Mutations of a minibinder against N-acetylmuramoyl-L-alanine amidase

The binder covered a surface of N-acetylmuramoyl-L-alanine amidase made largely of loops, with short stretches of helix and strand. Aromatic side chains lay there among polar groups and glycine-rich backbone. All structures and outcomes described here were computed, and none was measured.

Target sequence: MEIEQRILTTNPCYKSGRKIAVKGLMLHSVGCPQPSAEVFIKNYSNPASKVCVHAFIDANTGVVYQTLPWDHRGWHGGGSSNNTHIGIEMCEPSCIKYTGGAKFTCTDREKALVYVKKTYDSAVGLFAHLCKEFGLNPLADGVIVSHKEGHDRGIASGHADPDHLWNGLECGYTMTKFRQDVANTMNQL

Starting binder sequence: DEDDDIFNETDEEMQLKREFLEELFKNGGKLVKDDYSPIELKVLRKINIMAPFPDLIEYLKKQ

Co-folded model of the target and the binder:
Amino acid sequence: MEIEQRILTTNPCYKSGRKIAVKGLMLHSVGCPQPSAEVFIKNYSNPASKVCVHAFIDANTGVVYQTLPWDHRGWHGGGSSNNTHIGIEMCEPSCIKYTGGAKFTCTDREKALVYVKKTYDSAVGLFAHLCKEFGLNPLADGVIVSHKEGHDRGIASGHADPDHLWNGLECGYTMTKFRQDVANTMNQL
Amino acid sequence: DEDDDIFNETDEEMQLKREFLEELFKNGGKLVKDDYSPIELKVLRKINIMAPFPDLIEYLKKQ
């Protein structure tokens, strides 16, 4: 997994410089069929933008673009998770079409799985790296959560990502498997 | 946290957000019409907070 720096220096989260004690990592997906992280980074570079995640993962390449220092408070979870969790956004396949809420159709499942594998593998690598850096146990309760799981725990807004994407594609990825894959990857570092 | 109502969306609002973002990305950040309904304006204001586009900023100032 490759990490490139694209720190959003005009964003209020960066300018305020508020730090957090990192207690966990939250996995998001962008919720639209745009695989390019550059598109999001370019728009979030507008000084009027107030939302800030810590990284985007490009679905075309699997490259991680860090947009906020890891220990700065982001604005990604829609609740108290902004004070405790790093927020990581996976971009999504171009070949899906949302039909309402978290529901979508897919016109090319094989292509969609290529995109999803790239973001999944990079997210595993990134989360393993961050768990090691911050001394986090990836299998401990509440450490690695999806946005959906954060909502279920009362620390994030009512979103279904990225669980909706993996379930809708029937690709076999789950947050339980993801946490185990992160733990296995940490043991190899 | 001063935040977070922008993340609380109905299914209709979420679908409009996706459609508007897709159009904005596809059209180089330009709005495609000038007669948005109240629900559409609500969604555009949320987009403006999350990922503002210059054309969107200027349009919303006039509303």
């Amino acid at each position: 997994m490759e990490i490139e720096q694209r720190i959003l220096t005009t964003n209020p989260c960066y300018k305020s410089g508020r730090k957090i004690a990192v207690k966990g990592l939250m996995l998001h997906s962008v919720g639209c069929p745009q695989p390019s992280a550059e598109v999001f980074i370019k728009n979030y570079s507008n000084p009027a933008s107030k939302v800030c995640v810590h990284a985007f993962i490009d679905a075309n390449t699997g490259v991680v673009y860090q947009t906020l220092p890891w220990d700065h408070r982001g604005w990604h979870g829609g609740g108290s998770s902004n004070n405790t969790h790093i927020g990581i956004e996976m971009c999504e396949p171009s070949c899906i079409k949302y039909t309402g809420g978290a529901k979508f159709t897919c016109t090319d499942r094989e292509k969609a799985l290529v995109y999803v594998k790239k973001t999944y593998d990079s997210a595993v690598g990134l989360f393993a790296h961050l768990c090691k850096e911050f001394g986090l146990n990836p299998l401990a309760d509440g450490v690695i959560v999806s946005h959906k799981e954060g909502h279920d725990r009362g620390i994030a807004s009512g979103h279904a990502d990225p669980d909706h994407l993996w379930n809708g594609l029937e690709c076999g990825y789950t947050m339980t498997k993801f946490r185990q894959d992160v733990a296995n990857t940490m043991n190899q570092l | 946290d001063e935040d977070d109502d922008i993340f609380n969306e109905t299914d209709e609002e979420m679908q409009l957000k996706r459609e508007f973002l897709e159009e904005l990305f596809k059209n180089g950040g330009k709005l495609v019409k000038d007669d948005y309904s109240p629900i559409e304006l609500k969604v555009l204001r949320k987009i403006n907070i999350m990922a503002p586009f210059p054309d969107l900023i200027e349009y919303l100032k006039k509303q």

The 63-residue binder began with its acidic N-terminal loop around the target's Arg73 and Trp75. Its first helix reached the target's Tyr98 and Gly101, while its second helix and the following loop lay near the target's Tyr44 and Ser49. Every mutation was in the binder, and each variant was built on and compared with the incumbent, the best design so far.

The first variant, with tyrosine in place of Met50, was predicted to be harmful. In the second helix, the methionine had touched the target's Val51 and hydrogen-bonded through its backbone to the target's Ser49. The variant could not be placed reliably on the target, perhaps because a rigid ring fitted less readily than a flexible chain.

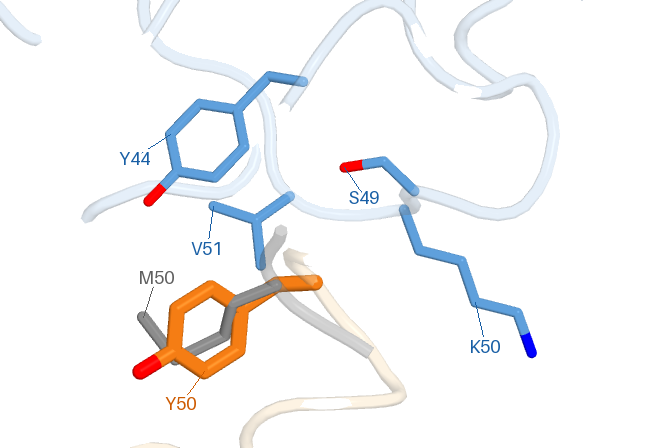
Tyrosine in place of Met50 near the target's Tyr44, Ser49 and Val51, with the old side chain gray, the new one orange and target residues blue. These views use one predicted model apiece and draw its polar contacts as dashes; the text follows the consensus of the predictions, so the two can differ.

Asparagine in place of Asp35, together with methionine in place of Ala51, was predicted to be helpful. Loop position 35 made no lasting target contact in either form. Ala51, just beyond the second helix, had reached only the target's Tyr44, whereas methionine also reached Phe40 and Asn43. Elsewhere, the binder's Phe7 traded the target's Ser157 for Val51, and its Ile49 and Met50 gained the target's Lys50 and Tyr44, respectively. A longer nonpolar chain against aromatic rings was a plausible explanation, although neither mutation was tested alone. Both were carried forward.

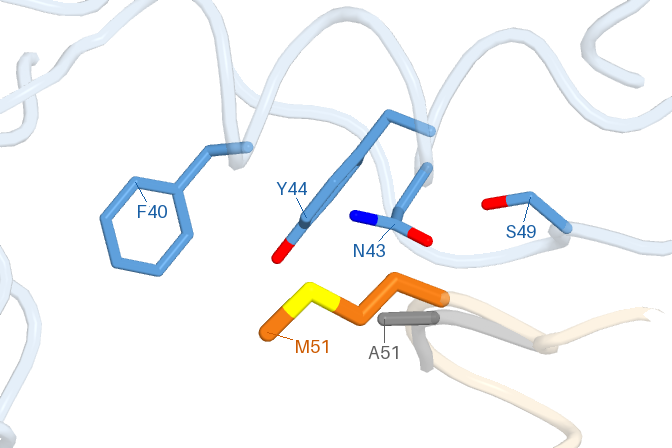
Methionine in place of Ala51, with the target's Phe40, Asn43 and Tyr44.

Glutamine in place of Asp11 and leucine in place of Met51 were together predicted to be very harmful. Asp11, in the first helix, had rested against the target's Gly101, and Met51 against its Phe40, Asn43 and Tyr44. No dependable binding arrangement emerged. Branched leucine may have lacked methionine's reach, but the loss of charge at position 11 could also have mattered.

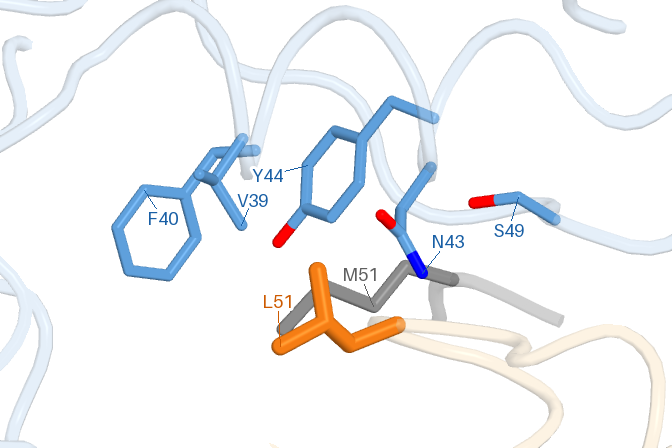
Leucine in place of Met51, with the target's Phe40, Asn43 and Tyr44.

With glutamine in place of Phe7, the prediction was strongly harmful. This loop phenylalanine had nestled among the target's Val51, Trp75, His76 and Gly78, its backbone hydrogen-bonded to His159. The variant's position on the target was uncertain, suggesting that a polar amide could not replace the broad nonpolar ring.

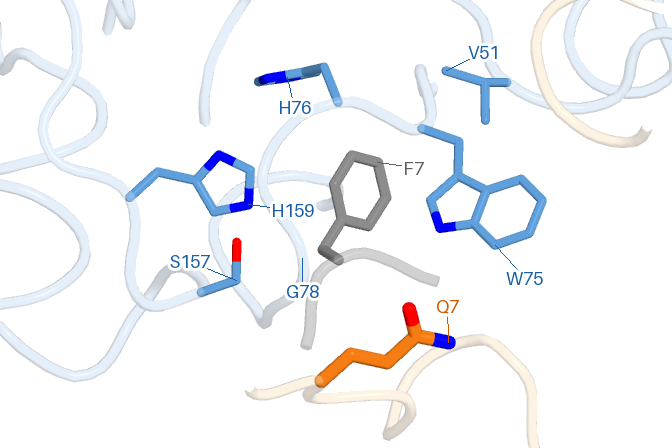
Glutamine in place of Phe7, laid onto the earlier design's pose, with the target's Val51, Trp75, His76 and His159.

The next variant put lysine in place of Leu21 and valine in place of Pro52, a pairing predicted to be very harmful. Leu21, in the first helix, had no persistent target contact, while the loop residue Pro52 had lain against the target's Asn46, Ala48 and Ser49. No convincing complex was modelled, and the two effects could not be separated.

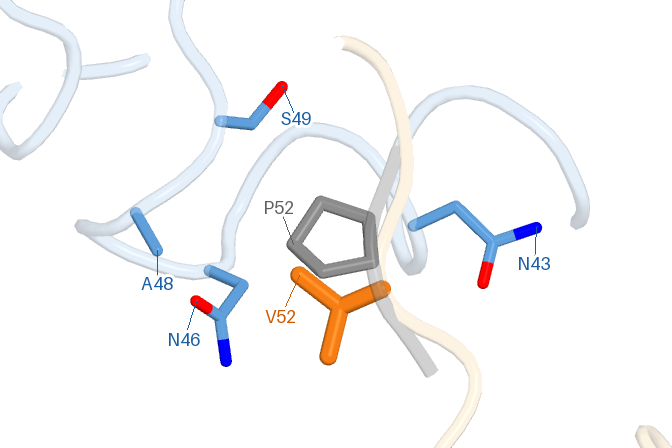
Valine in place of Pro52, with the target's Asn46, Ala48 and Ser49.

Glutamate in place of Asp3 was predicted to be harmful. In the incumbent, this loop aspartate touched only the target's Trp75. Glutamate kept that contact, added a backbone hydrogen bond to it and formed a salt bridge with the target's Arg73. However, the binder's Asp4 lost its hydrogen bond to Trp75, so the new interactions may have come at a neighbor's expense.

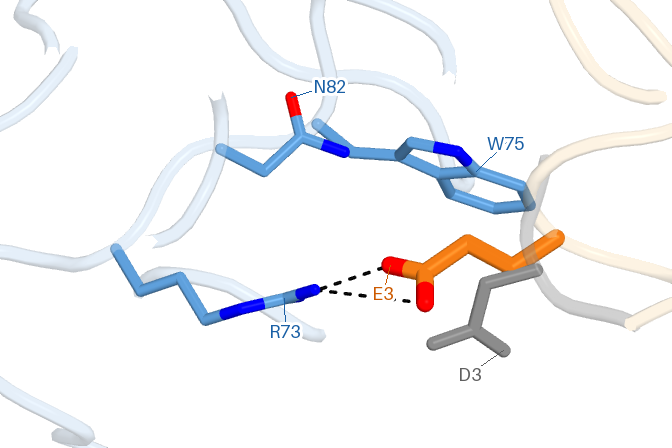
Glutamate in place of Asp3, with the target's Arg73 and Trp75.

On its own, valine in place of Pro52 was predicted to be helpful. It retained the contacts with the target's Asn46, Ala48 and Ser49 and added a hydrogen bond between its backbone and that of the target's Asn43. Proline lacks an amide hydrogen, so valine probably supplied a missing donor. The binder's Ile49 also gained a backbone pairing with the target's Val51. Val52 joined the incumbent, and the result pointed to Lys21 as the likely problem in the earlier pair.

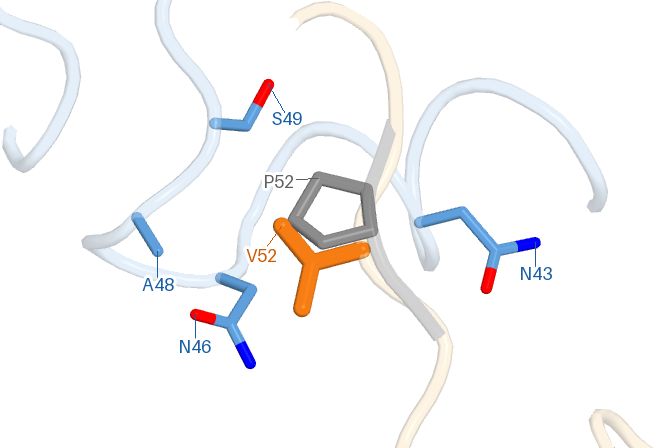
Valine in place of Pro52, with the target's Asn43, Asn46, Ala48 and Ser49.

Methionine in place of Leu21 was predicted to be severely harmful. The leucine still had no regular partner on the target, yet the variant could not be docked with confidence. The contacts did not explain this, though leucine may have supported the binder's fold.

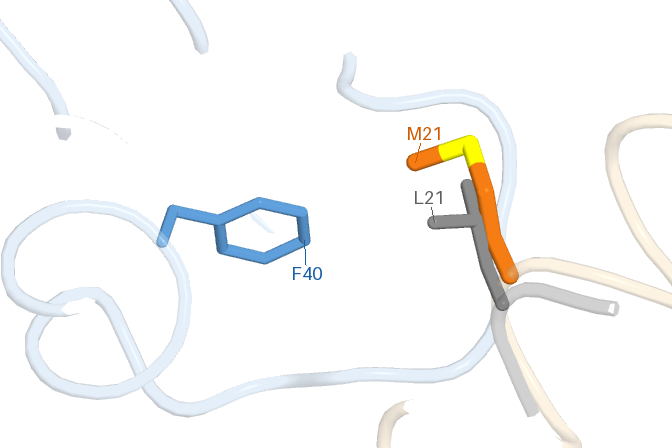
Methionine in place of Leu21, with the target's Phe40.

For tyrosine in place of Glu9, the predicted effect was very helpful. The loop glutamate had only grazed the target's His159, and tyrosine made no sustained target contact, although the binder's Gln15 now met the target's Thr99. These contacts hardly accounted for so large a gain. Removing a charge from an acidic segment, or changing its preferred shape, might have contributed. Tyr9 was kept.

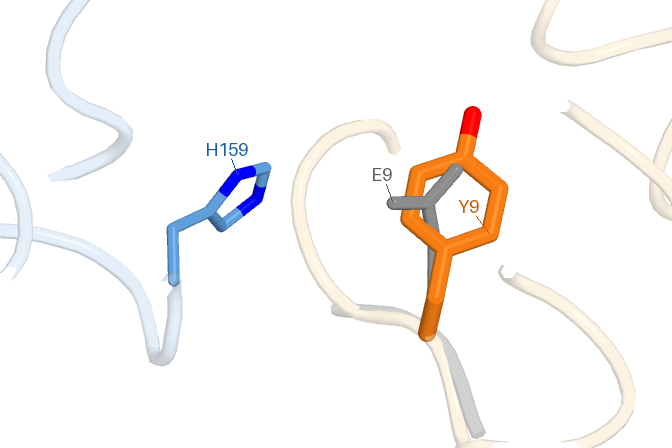
Tyrosine in place of Glu9, with the target's His159.

Methionine in place of both Leu21 and Leu24 was predicted to be harmful. In the new incumbent Leu21 touched the target's Cys32, and methionine did too. Position 24, on the same helix, stayed out of steady contact. The binder's Asp4 lost its hydrogen bond to the backbone of the target's Gly79, possibly reflecting a shift in how the binder sat.

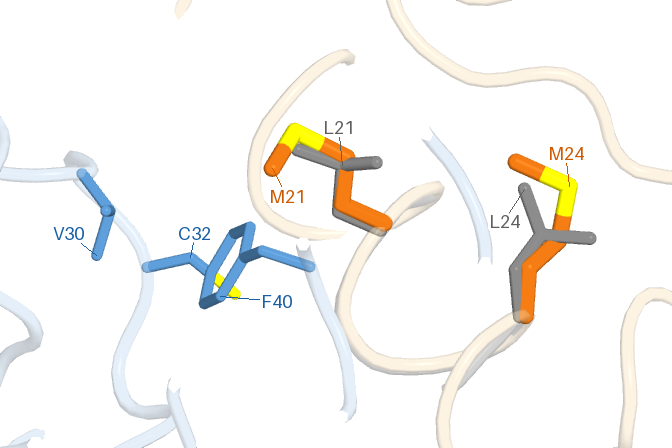
Methionine in place of Leu21 and Leu24, with the target's Val30, Cys32 and Phe40.

Tried alone on this incumbent, methionine in place of Leu21 was predicted to be very harmful. The contact with the target's Cys32 disappeared. Along the same helix, Asp11 gave up the target's Gly101 to Met14, and Gln15 lost its hydrogen bond to the backbone of the target's Tyr98. Leucine's compact shape may have held this helix in position better.

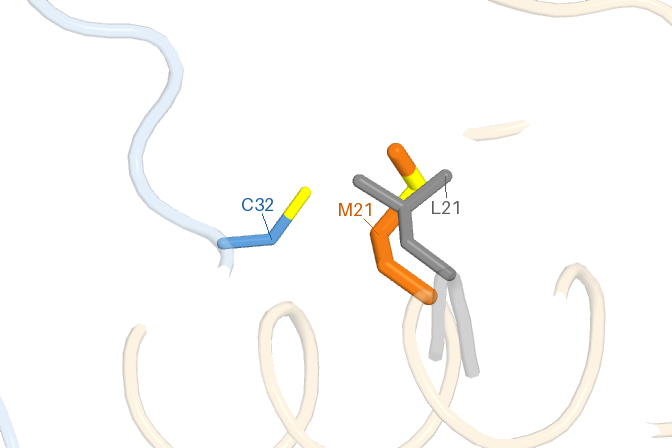
Methionine in place of Leu21, with the target's Cys32.

A variant with tyrosine in place of Asp1 and histidine in place of Ile49 was predicted to be highly harmful. Neither terminal residue engaged the target consistently. At position 49, in the second helix, histidine preserved the backbone hydrogen bonds to the target's Lys50 and Val51 but lost isoleucine's packing against Lys50 and Trp75. That lost nonpolar contact was the likelier cause, though it was not isolated.

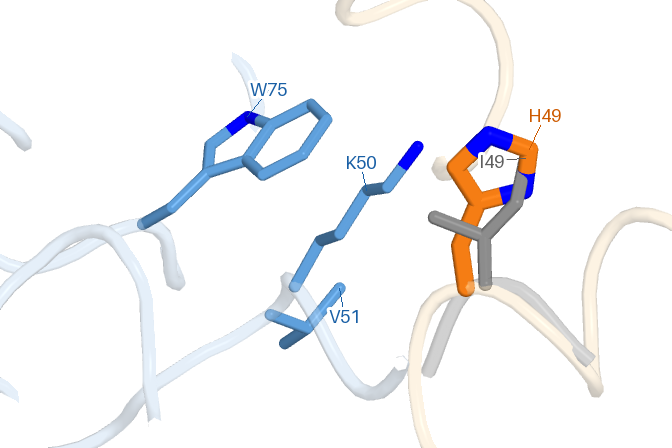
Histidine in place of Ile49, with the target's Lys50, Val51 and Trp75.

Valine in place of Phe25 was predicted to be very harmful. From the first helix, the ring had spanned the target's Cys32, Gln34, Val39 and Phe40. No reliable complex remained, presumably because valine, although nonpolar, was too short to cover that patch.

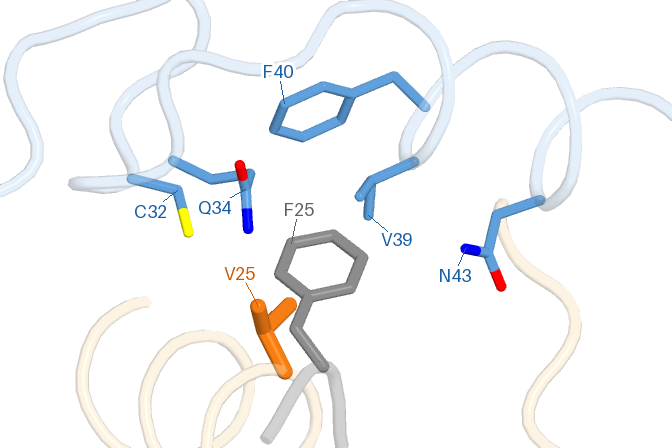
Valine in place of Phe25, with the target's Cys32, Gln34, Val39 and Phe40.

The prediction for glutamine in place of Met51 was strongly harmful. Methionine had lain against the target's Phe40, Asn43 and Tyr44, and the variant found no well-defined placement. Glutamine has similar length, so its polar tip probably suited the aromatic surface poorly. With the alanine and leucine variants, this suggested a need for both reach and nonpolar character.

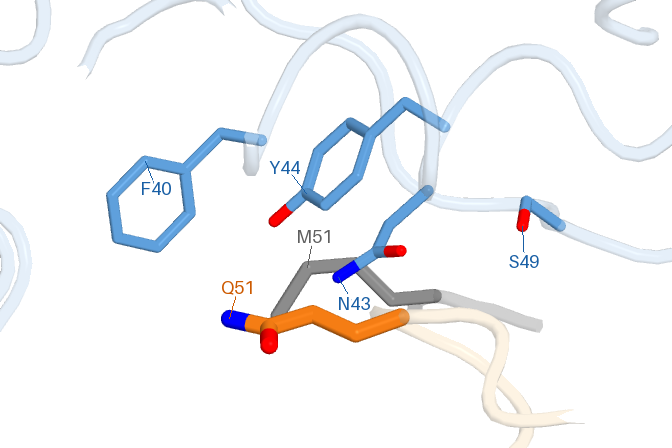
Glutamine in place of Met51, with the target's Phe40, Asn43 and Tyr44.

Lysine in place of Asp4, combined with tyrosine in place of Met50, was predicted to be very harmful. The loop aspartate had touched the target's Gly78 and hydrogen-bonded to its Trp75 and Gly79 backbone. Met50 had contacted the target's Tyr44, Ser49 and Val51. The resulting complex was too uncertain to interpret. Lysine could not accept hydrogen bonds as aspartate did, but Tyr50 had already been unfavorable alone, leaving their shares unknown.

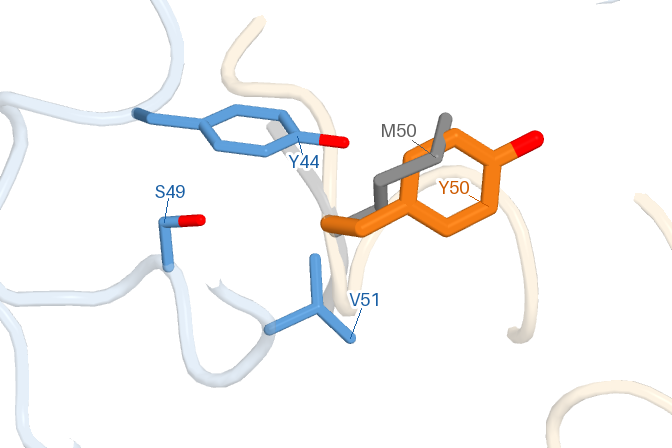
Tyrosine in place of Met50, with the target's Tyr44, Ser49 and Val51.

The best design overall carried Tyr9, Asn35, Met51 and Val52. It was predicted to be far better than the start, with a confidently modelled interface.

Final binder sequence: DEDDDIFNYTDEEMQLKREFLEELFKNGGKLVKDNYSPIELKVLRKINIMMVFPDLIEYLKKQ

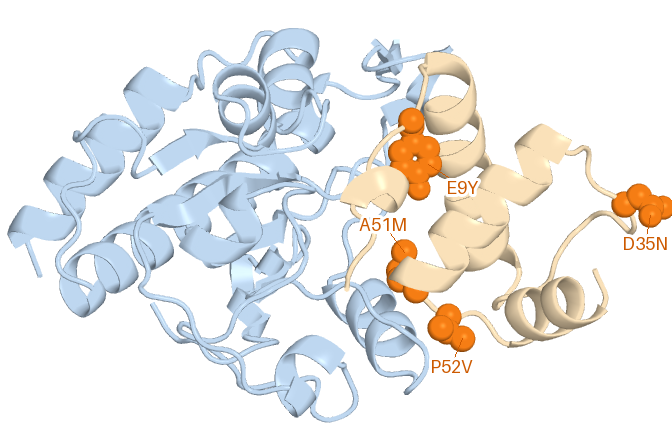
The whole final complex, with the target pale blue, the binder pale orange and side chains that differ from the start as orange spheres.

For this target, the predictions favored large nonpolar side chains at the main contact patches: binder Phe7 by the target's Trp75 and His76, Phe25 by its Val39 and Phe40, and Met51 by its Phe40 and Tyr44. They also favored leucine at binder position 21, flexible methionine at 50, valine with its free backbone amide at 52 and, less certainly, isoleucine at 49. Tyr9 was worth keeping despite its unclear role. Polar support came from binder Asp4 at the target's Trp75 and Gly79, from Gln15 and Arg18 at the target's backbone, and from Glu2 and Glu22 opposite its Arg73 and Lys97, although none of these was mutated alone. The predictions argued against polar replacements at binder positions 7 and 51, a small side chain at 25, methionine at 21, tyrosine at 50, and glutamate at 3, where a new salt bridge came with the loss of a neighboring hydrogen bond.